Student: The only tryptophan in our target, a quercetin dioxygenase-like cupin family protein from Novispirillum itersonii, sits in a loop at a site rich in acidic residues. The binder is a nanobody, numbered sequentially along its chain.

The target is MAINLISLAHTLPKEWQGHRAGSLEGTALKLFRMEGTALPEECHPDYTEIFIVLEGEMHLVVNGETETLRAGDMRHIPPSTPHSVLAGSRGVLMILDNEPA

The starting nanobody is QVQLQESGGGLVQPGGSLRLSCAASGTPVNLYTMGWYRQAPGKERELVASISGGGKPYYAESVEGRFTISRDNVKNTLYLQMNSLKPEDTAMYYCRDRFSVSWGQGTQVTVSS

Predicted structure:
């Protein structure tokens, strides 16, 4: 049965509450709703993440440089790459990574 | 509701050690990257150390070699071992799940003679 990820994201009870929408060979597909709250800088030394904006826009800082991602945009975050999410980001984000279940 | 409670701060002399604890509920400490942050008076909050879900740590340059982040998945608790403390480490320390949208009260670390 097909799943609409945007509709699913809007059923989540909290902004930034992760939902595992699926996996493929060790890569988890995690779904989030954004409602304007910033996330502080973080850094992942042992894996790559891929950010995919499905709806709205995300104001992302990567290595100190701000980028705005809109629906349909994808961004790789390599290992050991500091990044943060600025306030005002709104919509639906999917993250691909290999963090434990 | 994710709840994080920091503890273990205090007053120590330069060169001393402290171990901070972060008791978590509402999220496993190994689900997402967890981090320790600090904020000195008049400064912005900064990332000090983080540990990925897979257990690999990251450290800010200013603390590399002196601080060690770890966790106990059974107690669902995150730790920061702080050795060779300097006056510059004086700050309120906070733990945070990567996707938490709020900060706890933190635990004060004061390093002075």
């Amino acid at each position: 049965m097909a799943i609409n990820l945007i509709s699913l994201a809007h059923t989540l009870p909290k902004e930034w509450q992760g939902h595992r929408a699926g996996s493929l060979e060790g890569t988890a597909l995690k779904l989030f709703r954004m409602e304007g709250t910033a996330l502080p800088e973080e850094c992942h030394p042992d894996y790559t993440e891929i950010f995919i904006v499905l709806e709205g826009e995300m104001h992302l800082v990567v290595n100190g440089e701000t980028e705005t991602l809109r629906a349909g945009d994808m961004r790789h975050i390599p290992p050991s790459t500091p990044h943060s999410v600025l306030a005002g980001s709104r919509g639906v984000l999917m993250i691909l990574d290999n963090e434990p279940a | 509701q994710v709840q994080l409670q920091e503890s273990g701060g205090g007053l120590v002399q330069p060169g001393g050690s402290l171990r901070l604890s972060c008791a978590a509920s509402g999220t496993p400490v190994n689900l997402y990257t967890m981090g320790w942050y600090r904020q000195a008076p008049g400064k912005e909050r900064e990332l000090v150390a983080s540990i990925s879900g897979g257990g690999k740590p990251y450290y800010a340059e200013s603390v590399e070699g002196r601080f060690t982040i770890s966790r106990d998945n059974v107690k669902n608790t995150l730790y920061l071992q702080m050795n060779s403390l300097k006056p510059e480490d004086t700050a309120m320390y906070y733990c945070r799940d990567r996707f938490s949208v709020s900060w706890g009260q933190g635990t004060q670390v004061t390093v002075s003679s």

Tutor: The structures and binding effects here are all computed estimates, and experiments would have to confirm them. The starting nanobody has no reliable pose on the target.

Student: Does S52→R, in CDR2, improve binding, or is it a liability?

Tutor: It plainly improves predicted binding and becomes the best design so far. A pose emerges in which the arginine forms a salt bridge with target D97, and both rests against and hydrogen-bonds to target Y47. Its reach and positive charge probably suit this acidic region, despite the like charge of target K30 nearby.

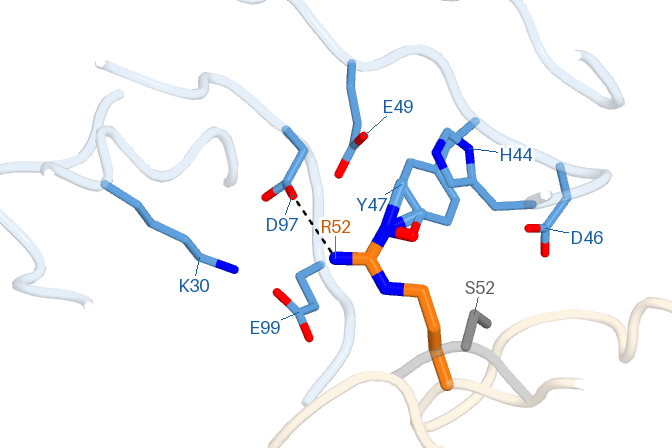
S52→R near target K30, Y47 and D97, with the old side chain gray, the new one orange and target residues blue. In every panel, a dashed line is a polar contact in that particular model; the text follows the consensus of the predictions, so the two can differ.

Student: Does adding G54→N, also in CDR2, make it bind more tightly?

Tutor: No, predicted binding is far weaker, so glycine stays. It only grazes target P100, yet with asparagine there is no dependable pose. So light a contact doesn't explain the loss.

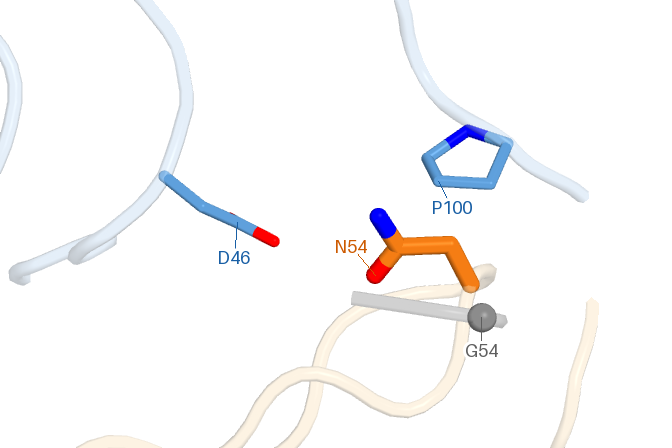
G54→N overlaid on the earlier pose, near target D46 and P100.

Student: Does F99→W, in CDR3, raise, lower or preserve binding?

Tutor: It preserves predicted binding, and we keep phenylalanine. Either ring lies against the hydrophobic patch of target W16, F32, L39 and I95. The tryptophan design loses binder R52's salt bridge and hydrogen bond, but also its closeness to target K30, so some effects may cancel.

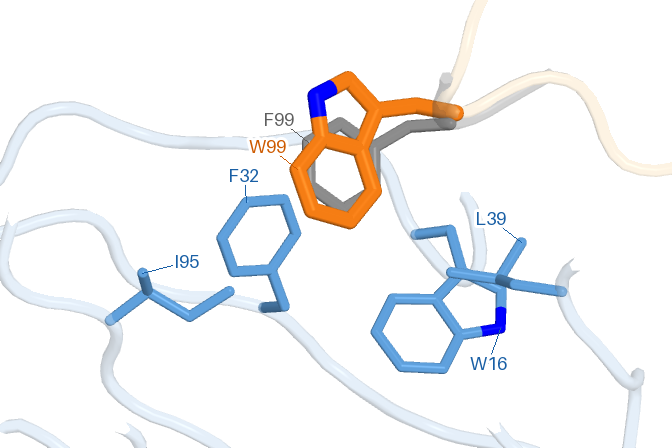
F99→W beside target W16, F32, L39 and I95.

Student: Does G54→L + P57→L + R98→I give the target a stronger partner?

Tutor: No, a far weaker one is predicted, with no trustworthy pose, and we drop all three. In CDR2, G54 and P57 only brush target P100 and P45. In CDR3, R98 leans on target E42, forms a salt bridge with E49 and hydrogen-bonds to H83. Isoleucine cannot supply those polar bonds, which makes it a suspect, though the substitutions aren't separated.

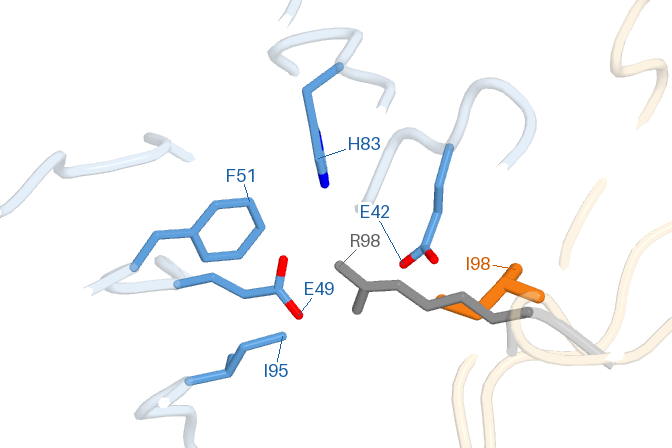
R98→I overlaid on the earlier pose, near target E42, E49 and H83.

Student: Could R52→Y boost binding?

Tutor: No, it is predicted to reduce binding by a clear margin, so arginine stays. The pose becomes uncertain. Tyrosine offers bulk and a hydroxyl, but no charge to pair with target D97.

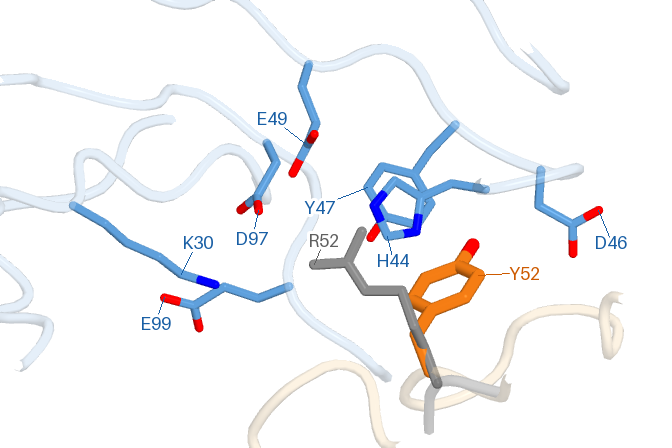
R52→Y near target K30, Y47 and D97.

Student: Is the smaller R52→T an improvement or a liability?

Tutor: It's a large predicted liability, again without a settled pose, and we discard it. Threonine is neutral and probably too short to replace arginine's contacts with target Y47 and D97.

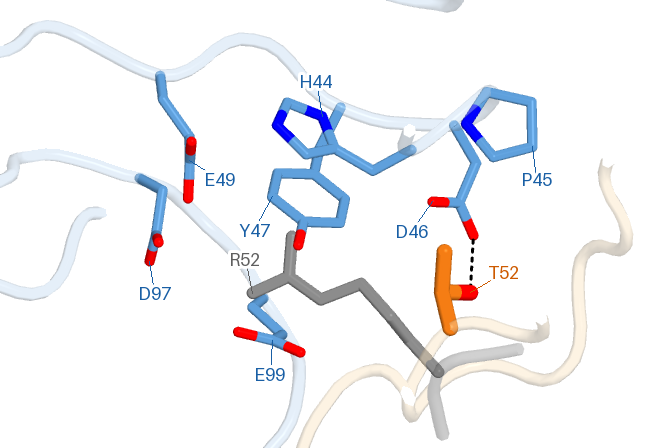
R52→T near target Y47, E49 and D97.

Student: Does the G55→F variant, in CDR2, bind more tightly than the best design so far?

Tutor: Yes, predicted binding is plainly tighter, and we carry it forward. Glycine hardly meets target D46, whereas phenylalanine spreads across target D46, Y47, N98, E99 and P100. The ring seems to cover an unused surface spanning two loop regions.

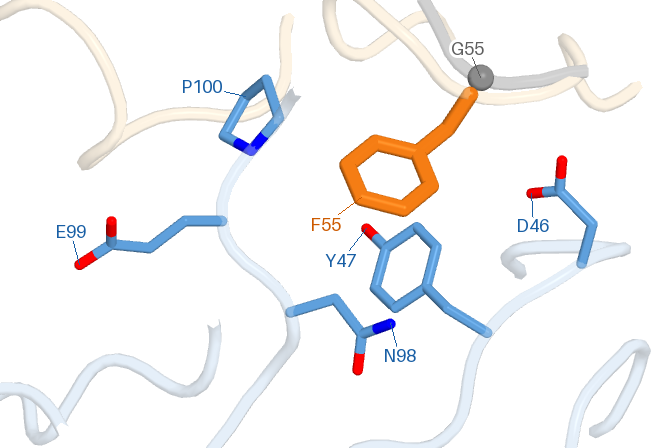
G55→F beside target D46, Y47, N98, E99 and P100.

Student: Does G53→S, in the same loop, raise, lower or preserve binding?

Tutor: Predicted binding is preserved, so glycine remains. Both residues merely skim target P100, and the added hydroxyl finds no partner on the target.

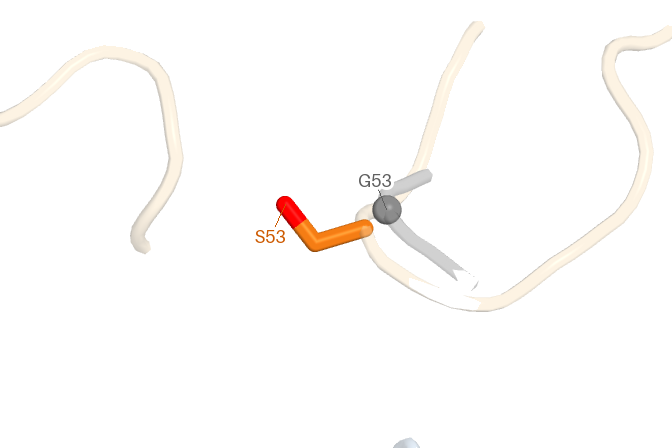
G53→S, with no target residue close enough to be drawn.

Student: Does R96→W, in CDR3, make a stronger partner?

Tutor: Yes, a far stronger one is predicted, and it is now the best design so far. Arginine rests on target P40 alone, while tryptophan covers both L39 and P40, a nonpolar surface that should suit a broad ring.

The loop's contacts also shift. Binder R98 hydrogen-bonds to the backbone of target W16, and the backbones of binder F99 and S100 bond to target Q17 and K14. Meanwhile R98 gives up its packing on target E42 and its salt bridge with E49, and binder F55 leaves target E99. The gain may therefore come partly from reseating CDR3.

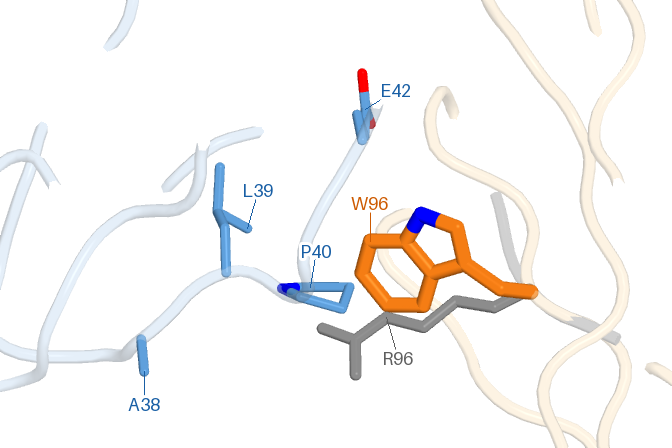
R96→W beside target A38, L39, P40 and E42.

Student: Could T33→V + F55→L + Y58→H boost binding?

Tutor: No, predicted binding falls greatly, and none is kept. In CDR1, valine sits closer against target H44 than threonine does. In CDR2, histidine retains tyrosine's contacts with target C43 and P45, but leucine holds only target D46 and Y47, losing N98 and P100. Binder K56 also stops packing on target D46, and binder F99 loses its bond to target Q17. Reduced coverage at position 55 is a plausible cause, though it isn't isolated.

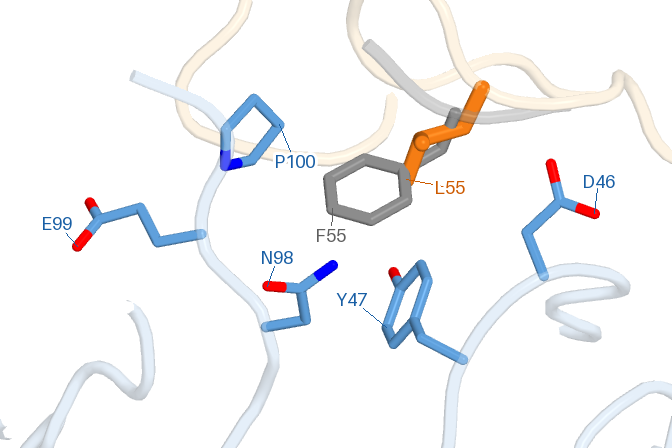
F55→L near target D46, Y47, N98 and P100.

Student: Does F55→Y help, or is it a liability?

Tutor: Neither; it's predicted to be neutral, and phenylalanine stays. Tyrosine covers the same target residues, D46, Y47, N98 and P100, and adds a hydrogen bond to the backbone of target E99. That bond may only repay the cost of taking a polar group out of water.

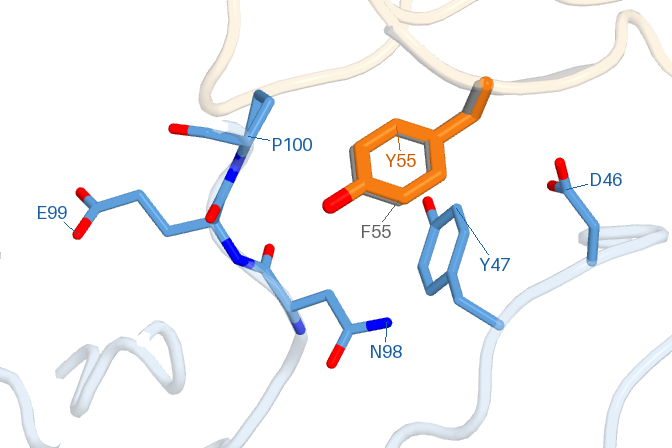
F55→Y beside target D46, Y47, N98, E99 and P100.

Student: With F55 and W96 in place, does R52→S bind more tightly?

Tutor: No, modelled binding is far weaker, so we keep arginine. By now it also hydrogen-bonds to the backbone of target N98, besides engaging Y47 and D97. Serine makes only a glancing contact with Y47, and binder F99 and V101 lose their contacts with target Q17. The added rings apparently cannot stand in for this charged anchor.

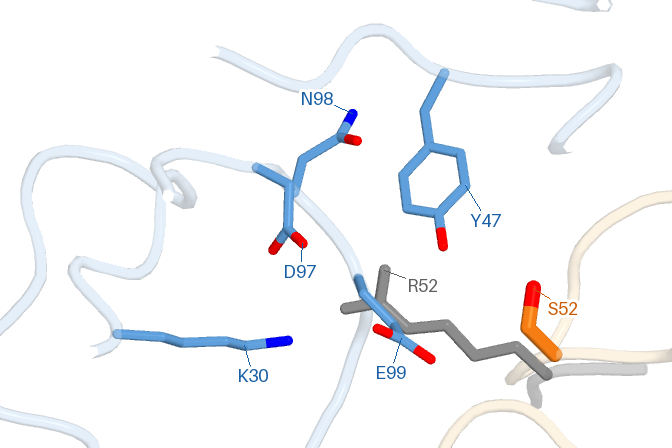
R52→S near target K30, Y47, D97 and N98.

Student: Does R98→M raise, lower or preserve binding?

Tutor: It lowers predicted binding sharply and is set aside. Here arginine forms a salt bridge with target E42 and a hydrogen bond to the backbone of target W16. Methionine settles against target L39 instead, and binder V101 loses target Q17. A long nonpolar chain seems a poor substitute for the charged tip.

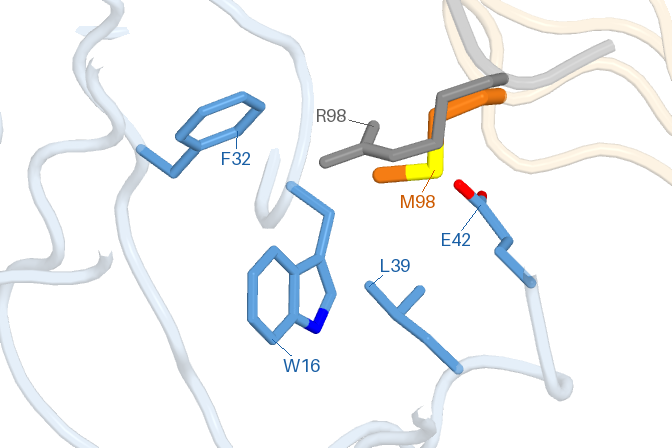
R98→M near target W16, F32, L39 and E42.

Student: Would T33→W + G54→A + S100→P give the target a stronger partner?

Tutor: No, the prediction is a far weaker one with no reliable pose, so we move on without it. Binder T33 and G54 only graze target H44 and P100, while the backbone of binder S100, in CDR3, bonds to target K14. Tryptophan might crowd the interface, and proline restricts the backbone and lacks an amide hydrogen, but we can't assign the blame.

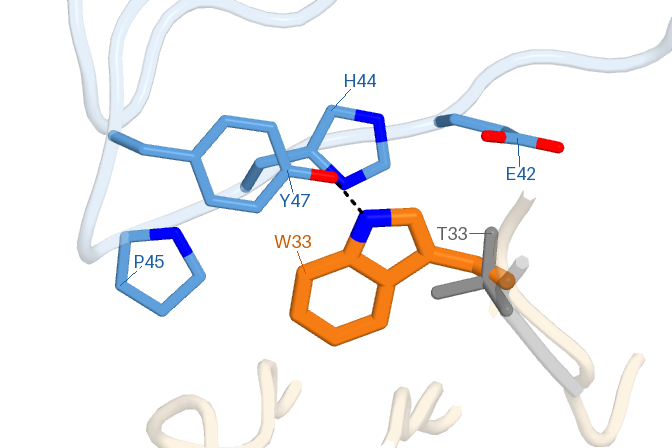
T33→W near target E42, H44, P45 and Y47.

Student: Could F55→I boost binding?

Tutor: No, it is expected to reduce binding a great deal, and phenylalanine remains. Isoleucine reaches only target Y47, giving up D46, N98 and P100. Binder R52 also stops packing on target Y47, and binder V101 on target Q17. Since tyrosine is tolerated, the position seems to need a broad, flat ring more than hydrophobicity alone.

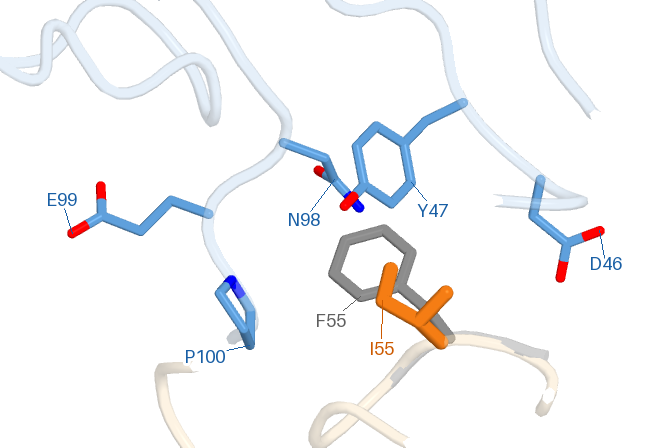
F55→I near target D46, Y47, N98 and P100.

Student: Does G54→I improve binding, or count against it?

Tutor: Neither; the predicted effect is neutral, and we keep glycine. Isoleucine makes fuller contact with target P100, and binder R98 gains packing on target W16, without a net benefit. So this position can accept bulk, at least in the current design, and size alone doesn't explain the asparagine result.

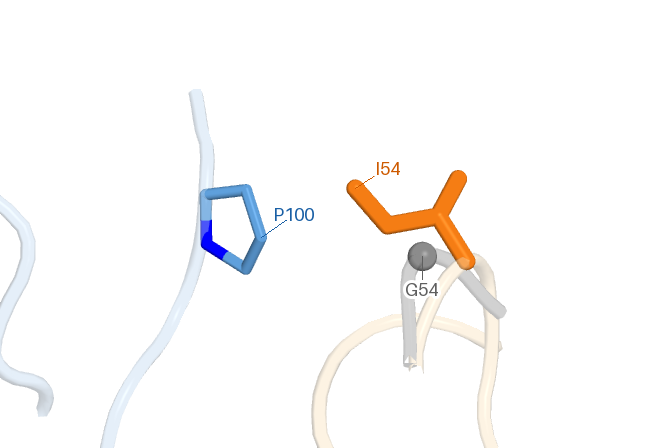
G54→I beside target P100.

Student: Does L31→R + G53→Q + K56→I bind more tightly than the best design so far?

Tutor: Yes, predicted binding is plainly tighter, and all three are carried forward. The contacts don't show why. L31, in CDR1, and G53 lightly touch target K30 and P100 respectively, and neither replacement has a lasting target contact. In CDR2, I56 does what lysine does, lying against target P45 and D46 and bonding to D46 through its backbone. No single substitution can take the credit.

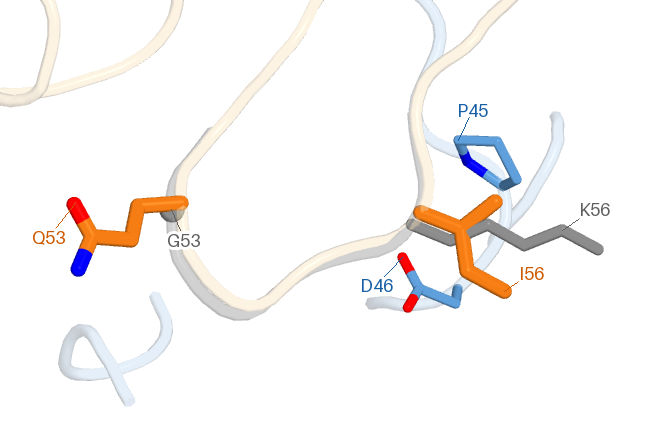
K56→I and G53→Q, with target P45 and D46.

Student: Does V101→T, in CDR3, raise, lower or preserve binding?

Tutor: It plainly lowers predicted binding, so valine stays. Valine nestles against target W16 and Q17, while threonine keeps only W16. Binder F99 picks up contact with Q17, but binder Y32 loses a hydrogen bond to target D97. The two side chains are similar in shape, so swapping a methyl for a hydroxyl probably suits this spot poorly.

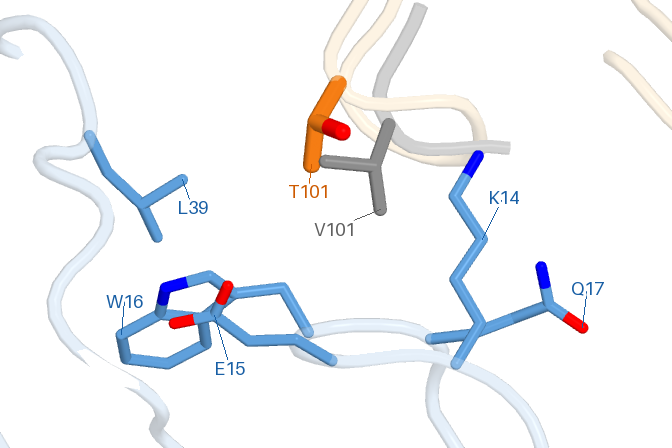
V101→T near target K14, W16 and Q17.

Student: Does S50→A + V101→T + S102→N make a stronger partner?

Tutor: No, a far weaker one is predicted, with no convincing pose, and we discard it. S50, in CDR2, and S102, in CDR3, have only faint contacts with target C43 and K14. V101→T is unfavorable alone, and the larger drop suggests that one or both serine substitutions add to the cost.

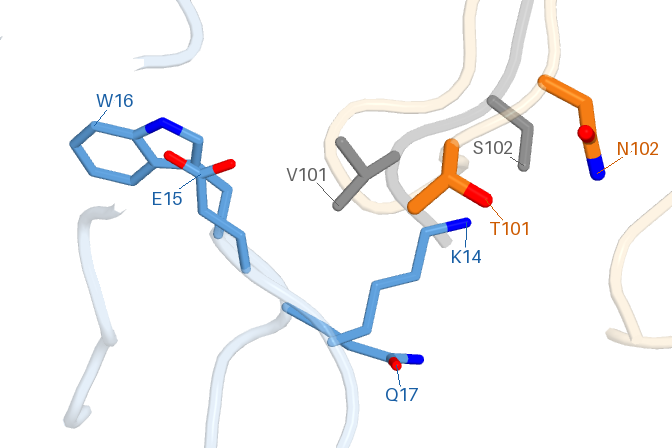
V101→T and S102→N overlaid on the earlier pose, near target K14, E15, W16 and Q17.

Student: Which design is best overall?

Tutor: The one with L31→R + S52→R + G53→Q + G55→F + K56→I + R96→W. It has a confidently modelled interface and far better predicted binding than the start.

Its sequence is QVQLQESGGGLVQPGGSLRLSCAASGTPVNRYTMGWYRQAPGKERELVASIRQGFIPYYAESVEGRFTISRDNVKNTLYLQMNSLKPEDTAMYYCWDRFSVSWGQGTQVTVSS

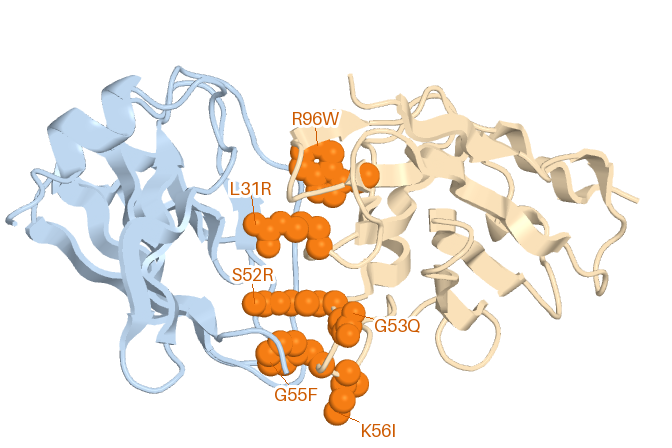
The whole final complex, with the target pale blue, the binder pale orange and side chains that differ from the start as orange spheres.

Student: What does this target want from a binder?

Tutor: The predictions favor two arginines facing its acidic residues: binder R52 for target D97, Y47 and the N98 backbone, and binder R98 for target E42 and the W16 backbone. They also favor phenylalanine or tyrosine at binder position 55, over target D46, Y47 and N98, and tryptophan at 96, over target L39 and P40. Nonpolar binder V101 suits target W16 and Q17, beside the backbone bond from binder S100 to target K14.

Other modelled contacts surround these, though none is tested alone. Binder Y32 hydrogen-bonds to target E49 and D97, and binder I56 and Y58 cover target C43, P45 and D46. From the framework, Y37, L47 and W103 meet the target's P40 to E42 stretch.

The predictions argue against neutral replacements for either arginine, a branched aliphatic side chain in place of the ring at 55, threonine at 101 and asparagine at 54. Extra contact alone, as with tyrosine at 55 or isoleucine at 54, brings no predicted gain.